Shaping an antibody Fv against a bacterial NAD(P)-binding domain-containing protein

Target sequence: MTRILIIGASGQISQEAIDLYLQNTDFDLTLLARNKAKLPEYDSNRVTIIEGDATDKNTVANALDNVDTVFVSSTGETLGAQAKTVIESMDDNGTKRLIFVTSLNTLHEVPGKFGEWNDENIGPYLAPFREATEAIESSDLDYTIFRPAWLTNYDEIDYEVTQRDEPFKGTEVSRKSVADLAVKISQDPKLHSKENIGLNKPNTDGDKPSWM

Starting Fv, heavy chain (HC) and light chain (LC): VH: QVQLTESGPGLVAPSQSLSITCTVSGFSDDLGAIHWVRQPPGKGLEWLVVINVVGIKKYNSALKSRLSISKDNSKSQVFLKMNSLQTDDTAMYYCARGFSFQYWGQGTTLTVSS VL: DIELTQSPATLSVTPGDSVSLSCRASQSVYGYLHWYQQKSHESPRLLIKYATTLESGIPSRFSGSGSGTDFTLSINSVETEDFGMYFCQQVNTVPLTFGGGTKLEIK

The site centres on the target's helical stretch from Asp119 to Arg130, with loop residues Glu77, His108 and Lys208 around it. Antibody residues carry HC or LC and are numbered sequentially along each chain; unprefixed residues belong to the target. Every structure and binding effect here comes from computation, not measurement. Each variant is built from and compared with the baseline, the best design so far.

Is HC p.Asp29Tyr + HC p.Val53Thr good or bad for predicted binding? HC Asp29, in CDR-H1, forms a salt bridge with Lys208, and HC Val53, in CDR-H2, rests against Asn121. The pair is very bad. The tyrosine finds no lasting partner, the threonine only grazes Asn121, and HC Phe99 loses its backbone-to-backbone hydrogen bond with Glu120. Losing the charge pair probably hurts, though either substitution could be responsible.

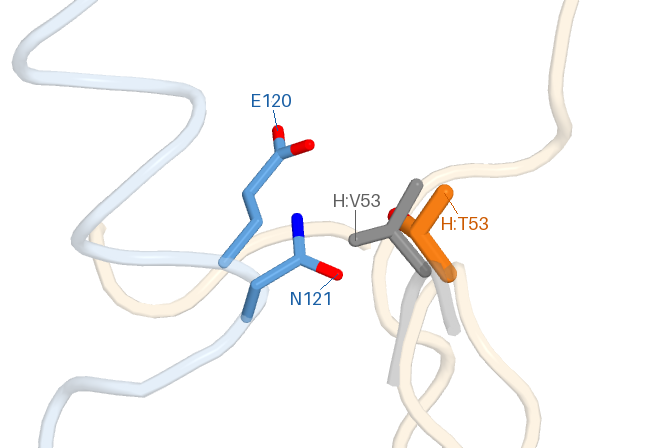
HC p.Val53Thr near Glu120 and Asn121, with the old binder overlaid on the new pose (old side chain gray, new orange, target residues blue). Dashes in these pictures mark polar contacts in a single prediction; the text follows the consensus of the predictions, so the two can differ.

Is predicted binding preserved with HC p.Phe99Asn + LC p.Tyr30Gln? HC Phe99, in CDR-H3, lies along Glu120 through Tyr125, while LC Tyr30, in CDR-L1, contacts Arg130 and hydrogen-bonds to Glu134. No, it is reduced. The asparagine adds hydrogen bonds to the target backbone but packs against only Glu120 and Pro124, and the glutamine merely brushes Arg130. The new polar bonds seem a poor exchange for two aromatic surfaces.

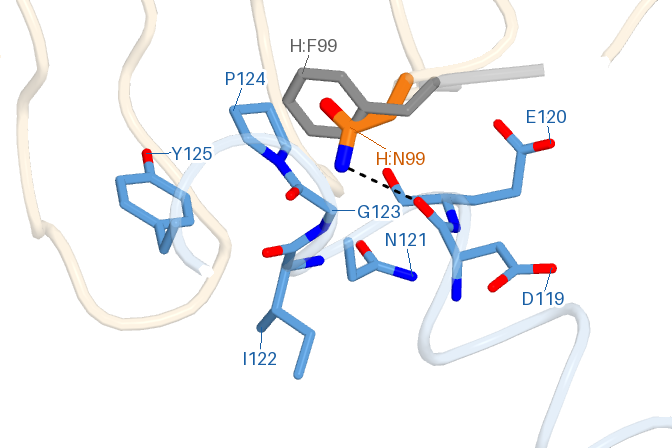
HC p.Phe99Asn beside target residues Asp119 through Tyr125.

True or false: would LC p.Tyr32Phe outperform the baseline? LC Tyr32, in CDR-L1, lies against Arg130 and hydrogen-bonds to it. False, it is predicted to underperform. Phenylalanine still packs against Arg130 and also meets His108, but the hydrogen bond is gone. Since only a hydroxyl is removed, that group appears to matter.

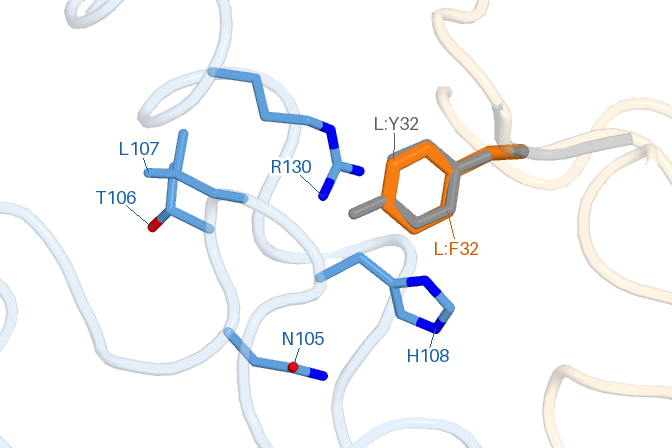
LC p.Tyr32Phe near Asn105, His108 and Arg130.

Is LC p.Asn92Tyr good or bad for binding? LC Asn92, in CDR-L3, hydrogen-bonds to Arg130. The prediction is good, and this becomes the baseline. The tyrosine trades that bond for packing against Ala127 and Arg130, and a broad ring plausibly suits arginine's long side chain. Elsewhere, HC Val53 reaches Trp117 and HC Val54 reaches Trp150, while LC Tyr30 leaves Arg130 and LC Tyr50 leaves His108.

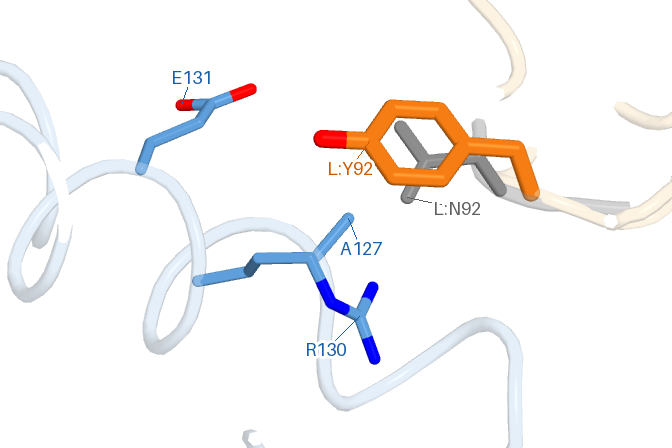
LC p.Asn92Tyr with Ala127, Arg130 and Glu131.

Does HC p.Val53Pro + LC p.Val91Ser preserve binding? HC Val53 now contacts Trp117 and Asn121, and LC Val91, in CDR-L3, skims Pro124. Predicted binding is preserved and improved, so both carry forward. The proline keeps only Asn121, and the serine lightly touches Gly123 and Pro124. New hydrogen bonds appear elsewhere, from HC Ala33 and HC Asn52 to Asn121 and from LC Tyr50 to Glu120. A stiffer loop or a smaller side chain may let the Fv settle better.

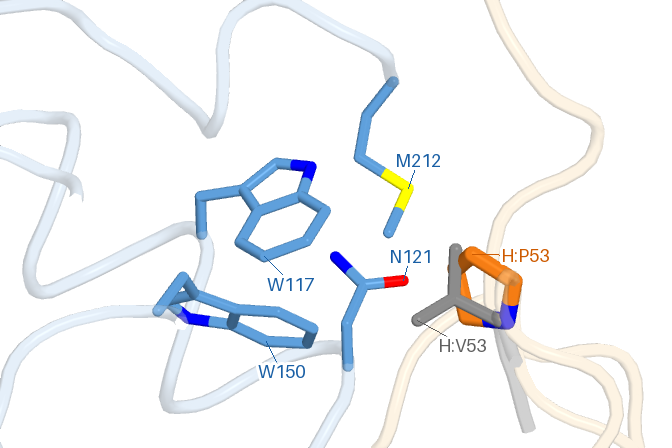
HC p.Val53Pro among Trp117, Asn121, Trp150 and Met212.

True or false: would HC p.Asn52Tyr + HC p.Gly98Glu beat the baseline? HC Asn52, in CDR-H2, hydrogen-bonds to the Asn121 backbone and leans on Tyr125, while HC Gly98, in CDR-H3, just reaches Glu120. False, it is predicted to fall far short. No reliable binding arrangement emerges, so new contacts cannot be read. Both substitutions add bulk, and the glutamate might also repel Glu120.

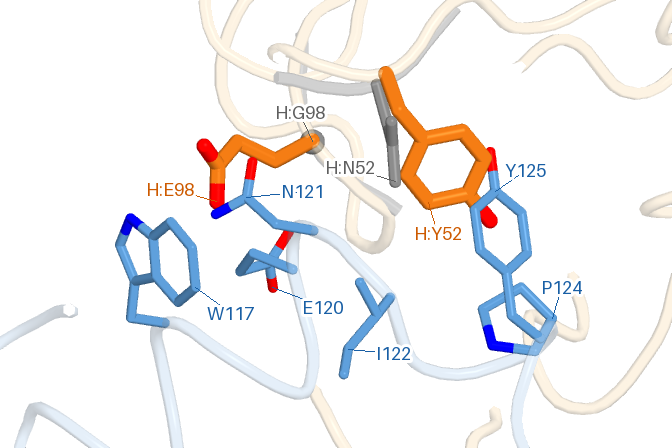
HC p.Asn52Tyr + HC p.Gly98Glu, overlaid on the earlier design's pose, near Glu120, Asn121 and Tyr125.

Is HC p.Asn52Val + LC p.Tyr32His good or bad for predicted binding? HC Asn52 holds Asn121 and Tyr125, and LC Tyr32 packs against His108 and Arg130, hydrogen-bonding to the latter. It is bad. The histidine hydrogen-bonds to both, though it packs only against His108. The valine scarcely meets Asn121, and HC Ile56 and HC Phe99 each lose a contact with Tyr125. Loosening around Tyr125 may account for the decline.

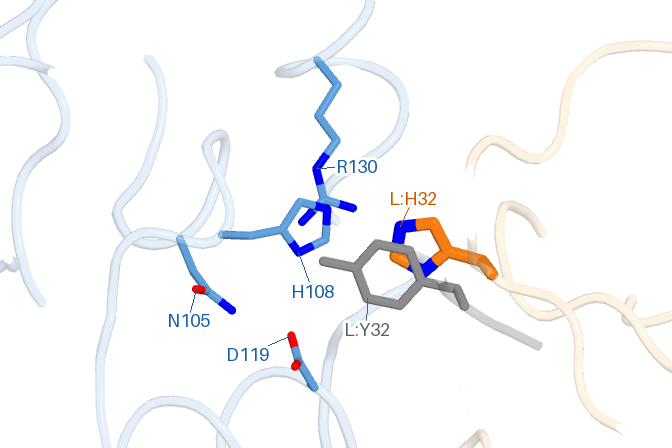
LC p.Tyr32His with Asn105, His108, Asp119 and Arg130.

Is binding preserved with HC p.Ile56Val + HC p.Ser100His? HC Ile56, in CDR-H2, packs against Tyr125 and hydrogen-bonds to it through its backbone, while HC Ser100, in CDR-H3, hydrogen-bonds to Glu120. No, predicted binding drops sharply, and the Fv cannot be placed with confidence. Histidine may be too large for the serine's spot, though shortening the isoleucine could also contribute.

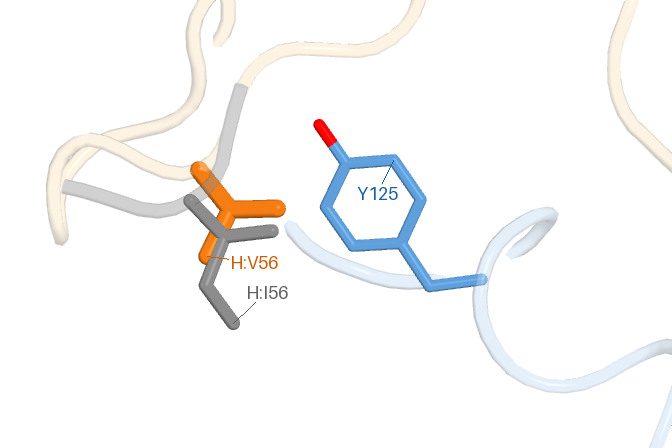
HC p.Ile56Val next to Tyr125.

True or false: would LC p.Gly31Tyr + LC p.Thr93Ser outperform the baseline? LC Gly31, in CDR-L1, has no stable contact, and LC Thr93, in CDR-L3, grazes Pro124 and Ala127. True, it is predicted to do better, and both are kept. The serine grazes the same residues, and the new tyrosine only brushes His108 and Asp119. However, LC Tyr30 now packs against His108, and LC Tyr32 stops packing against Arg130 and gains hydrogen bonds to His108 and Asp119. The benefit probably comes through these neighbours.

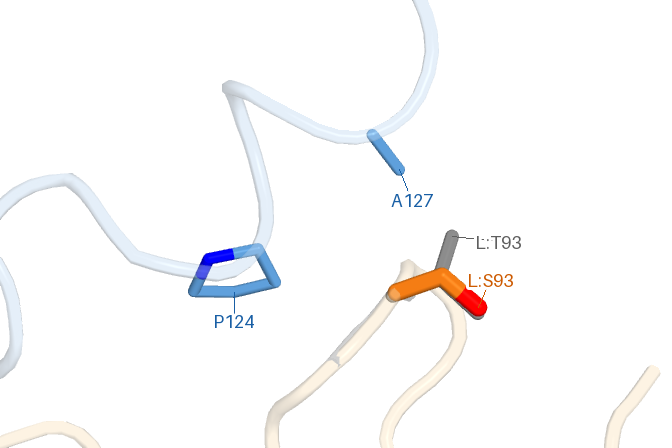
LC p.Thr93Ser beside Pro124 and Ala127.

Is HC p.Asp29Met + HC p.Lys58Leu good or bad for binding? HC Asp29 still pairs with Lys208, and HC Lys58, in CDR-H2, lies against Tyr125. The prediction is bad. The leucine retains Tyr125, but the methionine finds no consistent contact, and packing against Trp150 and Pro124 is lost elsewhere. The missing salt bridge is again a suspect, as is removing a positive charge near Glu77.

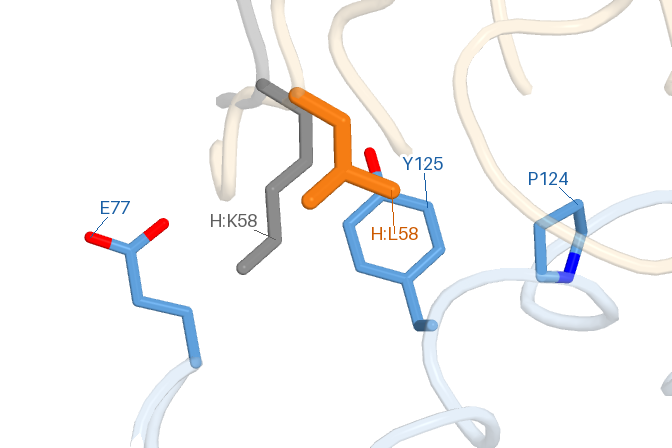
HC p.Lys58Leu with Glu77, Pro124 and Tyr125.

Does LC p.Ser91Leu preserve predicted binding? LC Ser91 sits lightly against Gly123 and Pro124. No, it is greatly reduced. The leucine only skims Pro124, yet the surroundings rearrange: LC Tyr30 and LC Tyr32 give up contacts with His108 and gain ones with Glu134 and Arg130, and HC Phe99 loses Ile122. This position seems to have room for serine or valine, while leucine disturbs the fit.

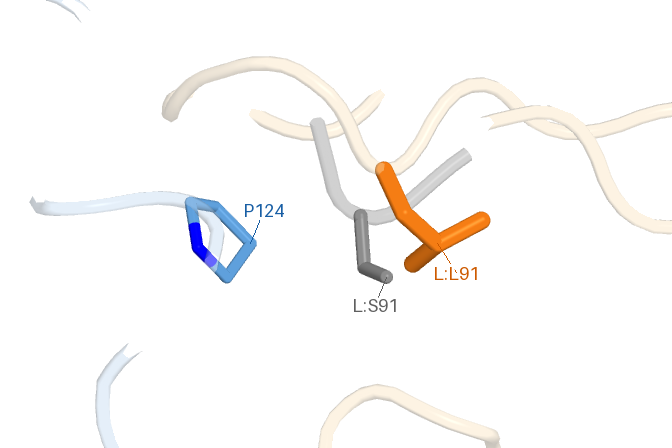
LC p.Ser91Leu next to Pro124.

True or false: would LC p.Tyr31Gly + LC p.Ser93Pro beat the baseline? LC Tyr31 brushes His108 and Asp119, and LC Ser93 brushes Pro124 and Ala127. False, it is predicted to do far worse. The restored glycine makes no lasting contact, and the proline touches the same residues as the serine. Across the interface, HC Val50 and HC Ile56 lose contacts with Tyr125, and HC Asn52 loses its bond to Asn121. Glycine is present in earlier baselines, so a proline-distorted CDR-L3 is plausible but unproven.

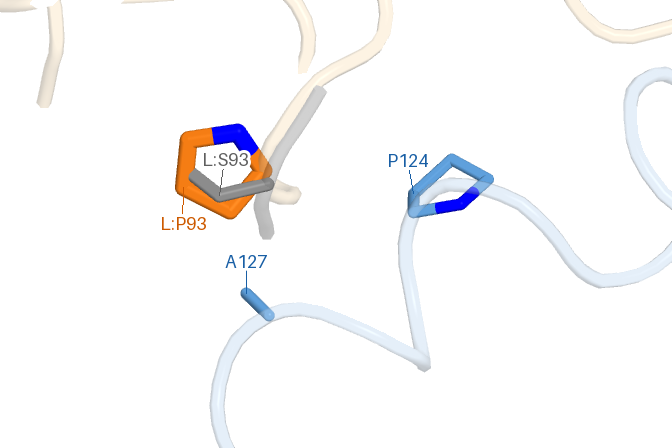
LC p.Ser93Pro beside Pro124 and Ala127.

Is HC p.Lys58Arg + HC p.Phe99Met good or bad for predicted binding? HC Lys58 contacts Tyr125, while HC Phe99 covers Glu120, Asn121, Ile122, Pro124 and Tyr125 and hydrogen-bonds to Glu120 through its backbone. It is good, and both join the baseline. The arginine spans Tyr125 and Glu77. The methionine keeps everything but Ile122, although HC Asn52 loses its bond to Asn121. Arginine's reach toward an acidic residue and methionine's flexible, nonpolar chain could each help.

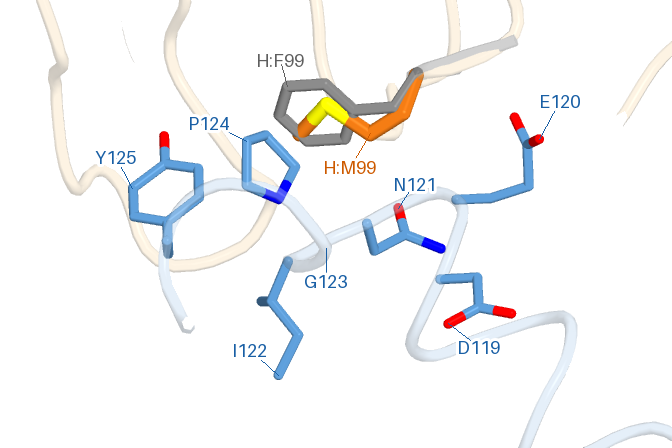
HC p.Phe99Met along Asp119 through Tyr125.

Is binding preserved with HC p.Met99Arg + LC p.Tyr32Trp? HC Met99 sits against Glu120, Asn121, Pro124 and Tyr125, and LC Tyr32 packs against and hydrogen-bonds to His108 and Asp119. No, predicted binding is much weaker, with no dependable pose to inspect. Arginine may bury a charge where nonpolar packing is preferred, and tryptophan is bulkier and lacks the hydroxyl.

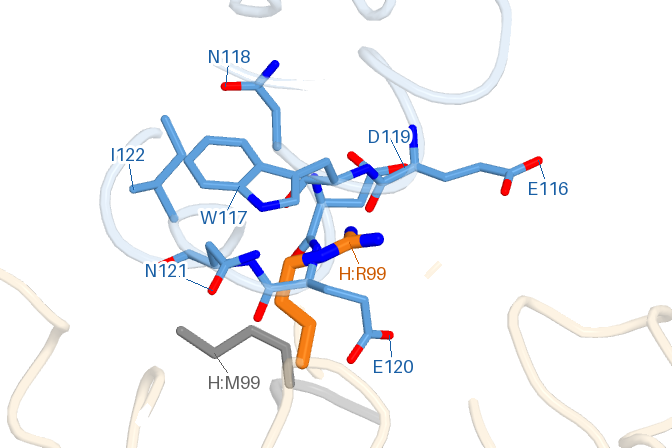
HC p.Met99Arg, overlaid on the earlier design's pose, near Glu116 through Ile122.

True or false: would HC p.Met99Phe + LC p.Tyr31Asn outperform the baseline? HC Met99 holds its patch around Glu120 and Pro124, and LC Tyr31 lightly touches His108 and Asp119. False, the two are predicted to be about level, and the baseline stays. The phenylalanine regains Ile122, HC Asn52 recovers its bond to Asn121, and the new asparagine has no steady partner. Both substitutions may be tolerated, or their effects may cancel.

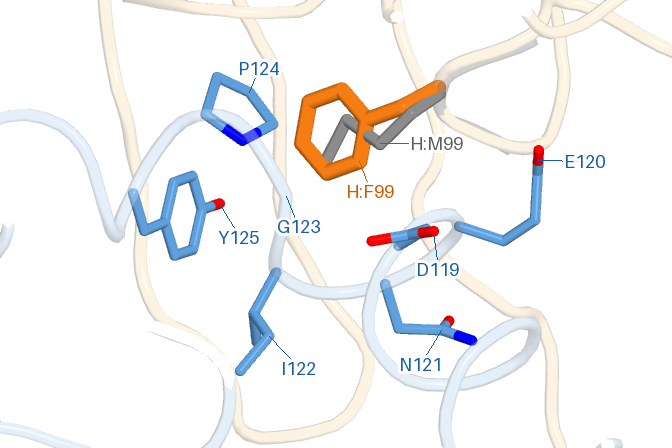
HC p.Met99Phe along Asp119 through Tyr125.

The best design overall carries HC p.Val53Pro + HC p.Lys58Arg + HC p.Phe99Met + LC p.Gly31Tyr + LC p.Val91Ser + LC p.Asn92Tyr + LC p.Thr93Ser. It is predicted to bind far better than the starting Fv, with a confidently modelled interface.

Final Fv: VH: QVQLTESGPGLVAPSQSLSITCTVSGFSDDLGAIHWVRQPPGKGLEWLVVINPVGIKRYNSALKSRLSISKDNSKSQVFLKMNSLQTDDTAMYYCARGMSFQYWGQGTTLTVSS VL: DIELTQSPATLSVTPGDSVSLSCRASQSVYYYLHWYQQKSHESPRLLIKYATTLESGIPSRFSGSGSGTDFTLSINSVETEDFGMYFCQQSYSVPLTFGGGTKLEIK

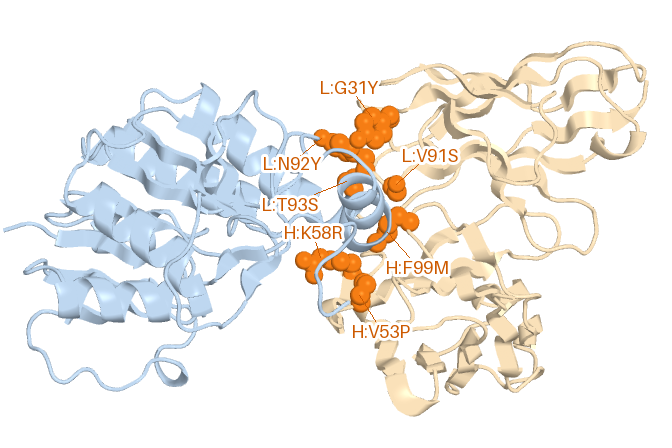
The final complex, with the target pale blue, the binder pale orange and side chains that differ from the start as orange spheres.

Against this target, the predictions favor a close fit over Glu120 through Tyr125. They favor methionine or phenylalanine at HC 99, with serine at HC 100 hydrogen-bonding to Glu120. Around Tyr125 they favor HC Asn52, HC Ile56 and a long, basic side chain at HC 58 that reaches Glu77. HC Pro53 rests on Asn121, and the acidic HC Asp29 pairs with Lys208. On the light chain, they favor tyrosines: LC Tyr32 with its hydroxyl at His108 and Asp119, LC Tyr92 against Arg130, LC Tyr30 on His108 and LC Tyr50 at Glu120. Small residues suit LC 91 and LC 93.

The clearest things to avoid, each tested alone, are leucine at LC 91 and loss of the LC Tyr32 hydroxyl. Paired substitutions also argue, less directly, against removing the HC Asp29 charge, replacing HC Asn52, enlarging HC 98 or HC 100, putting asparagine or arginine at HC 99, and placing proline at LC 93.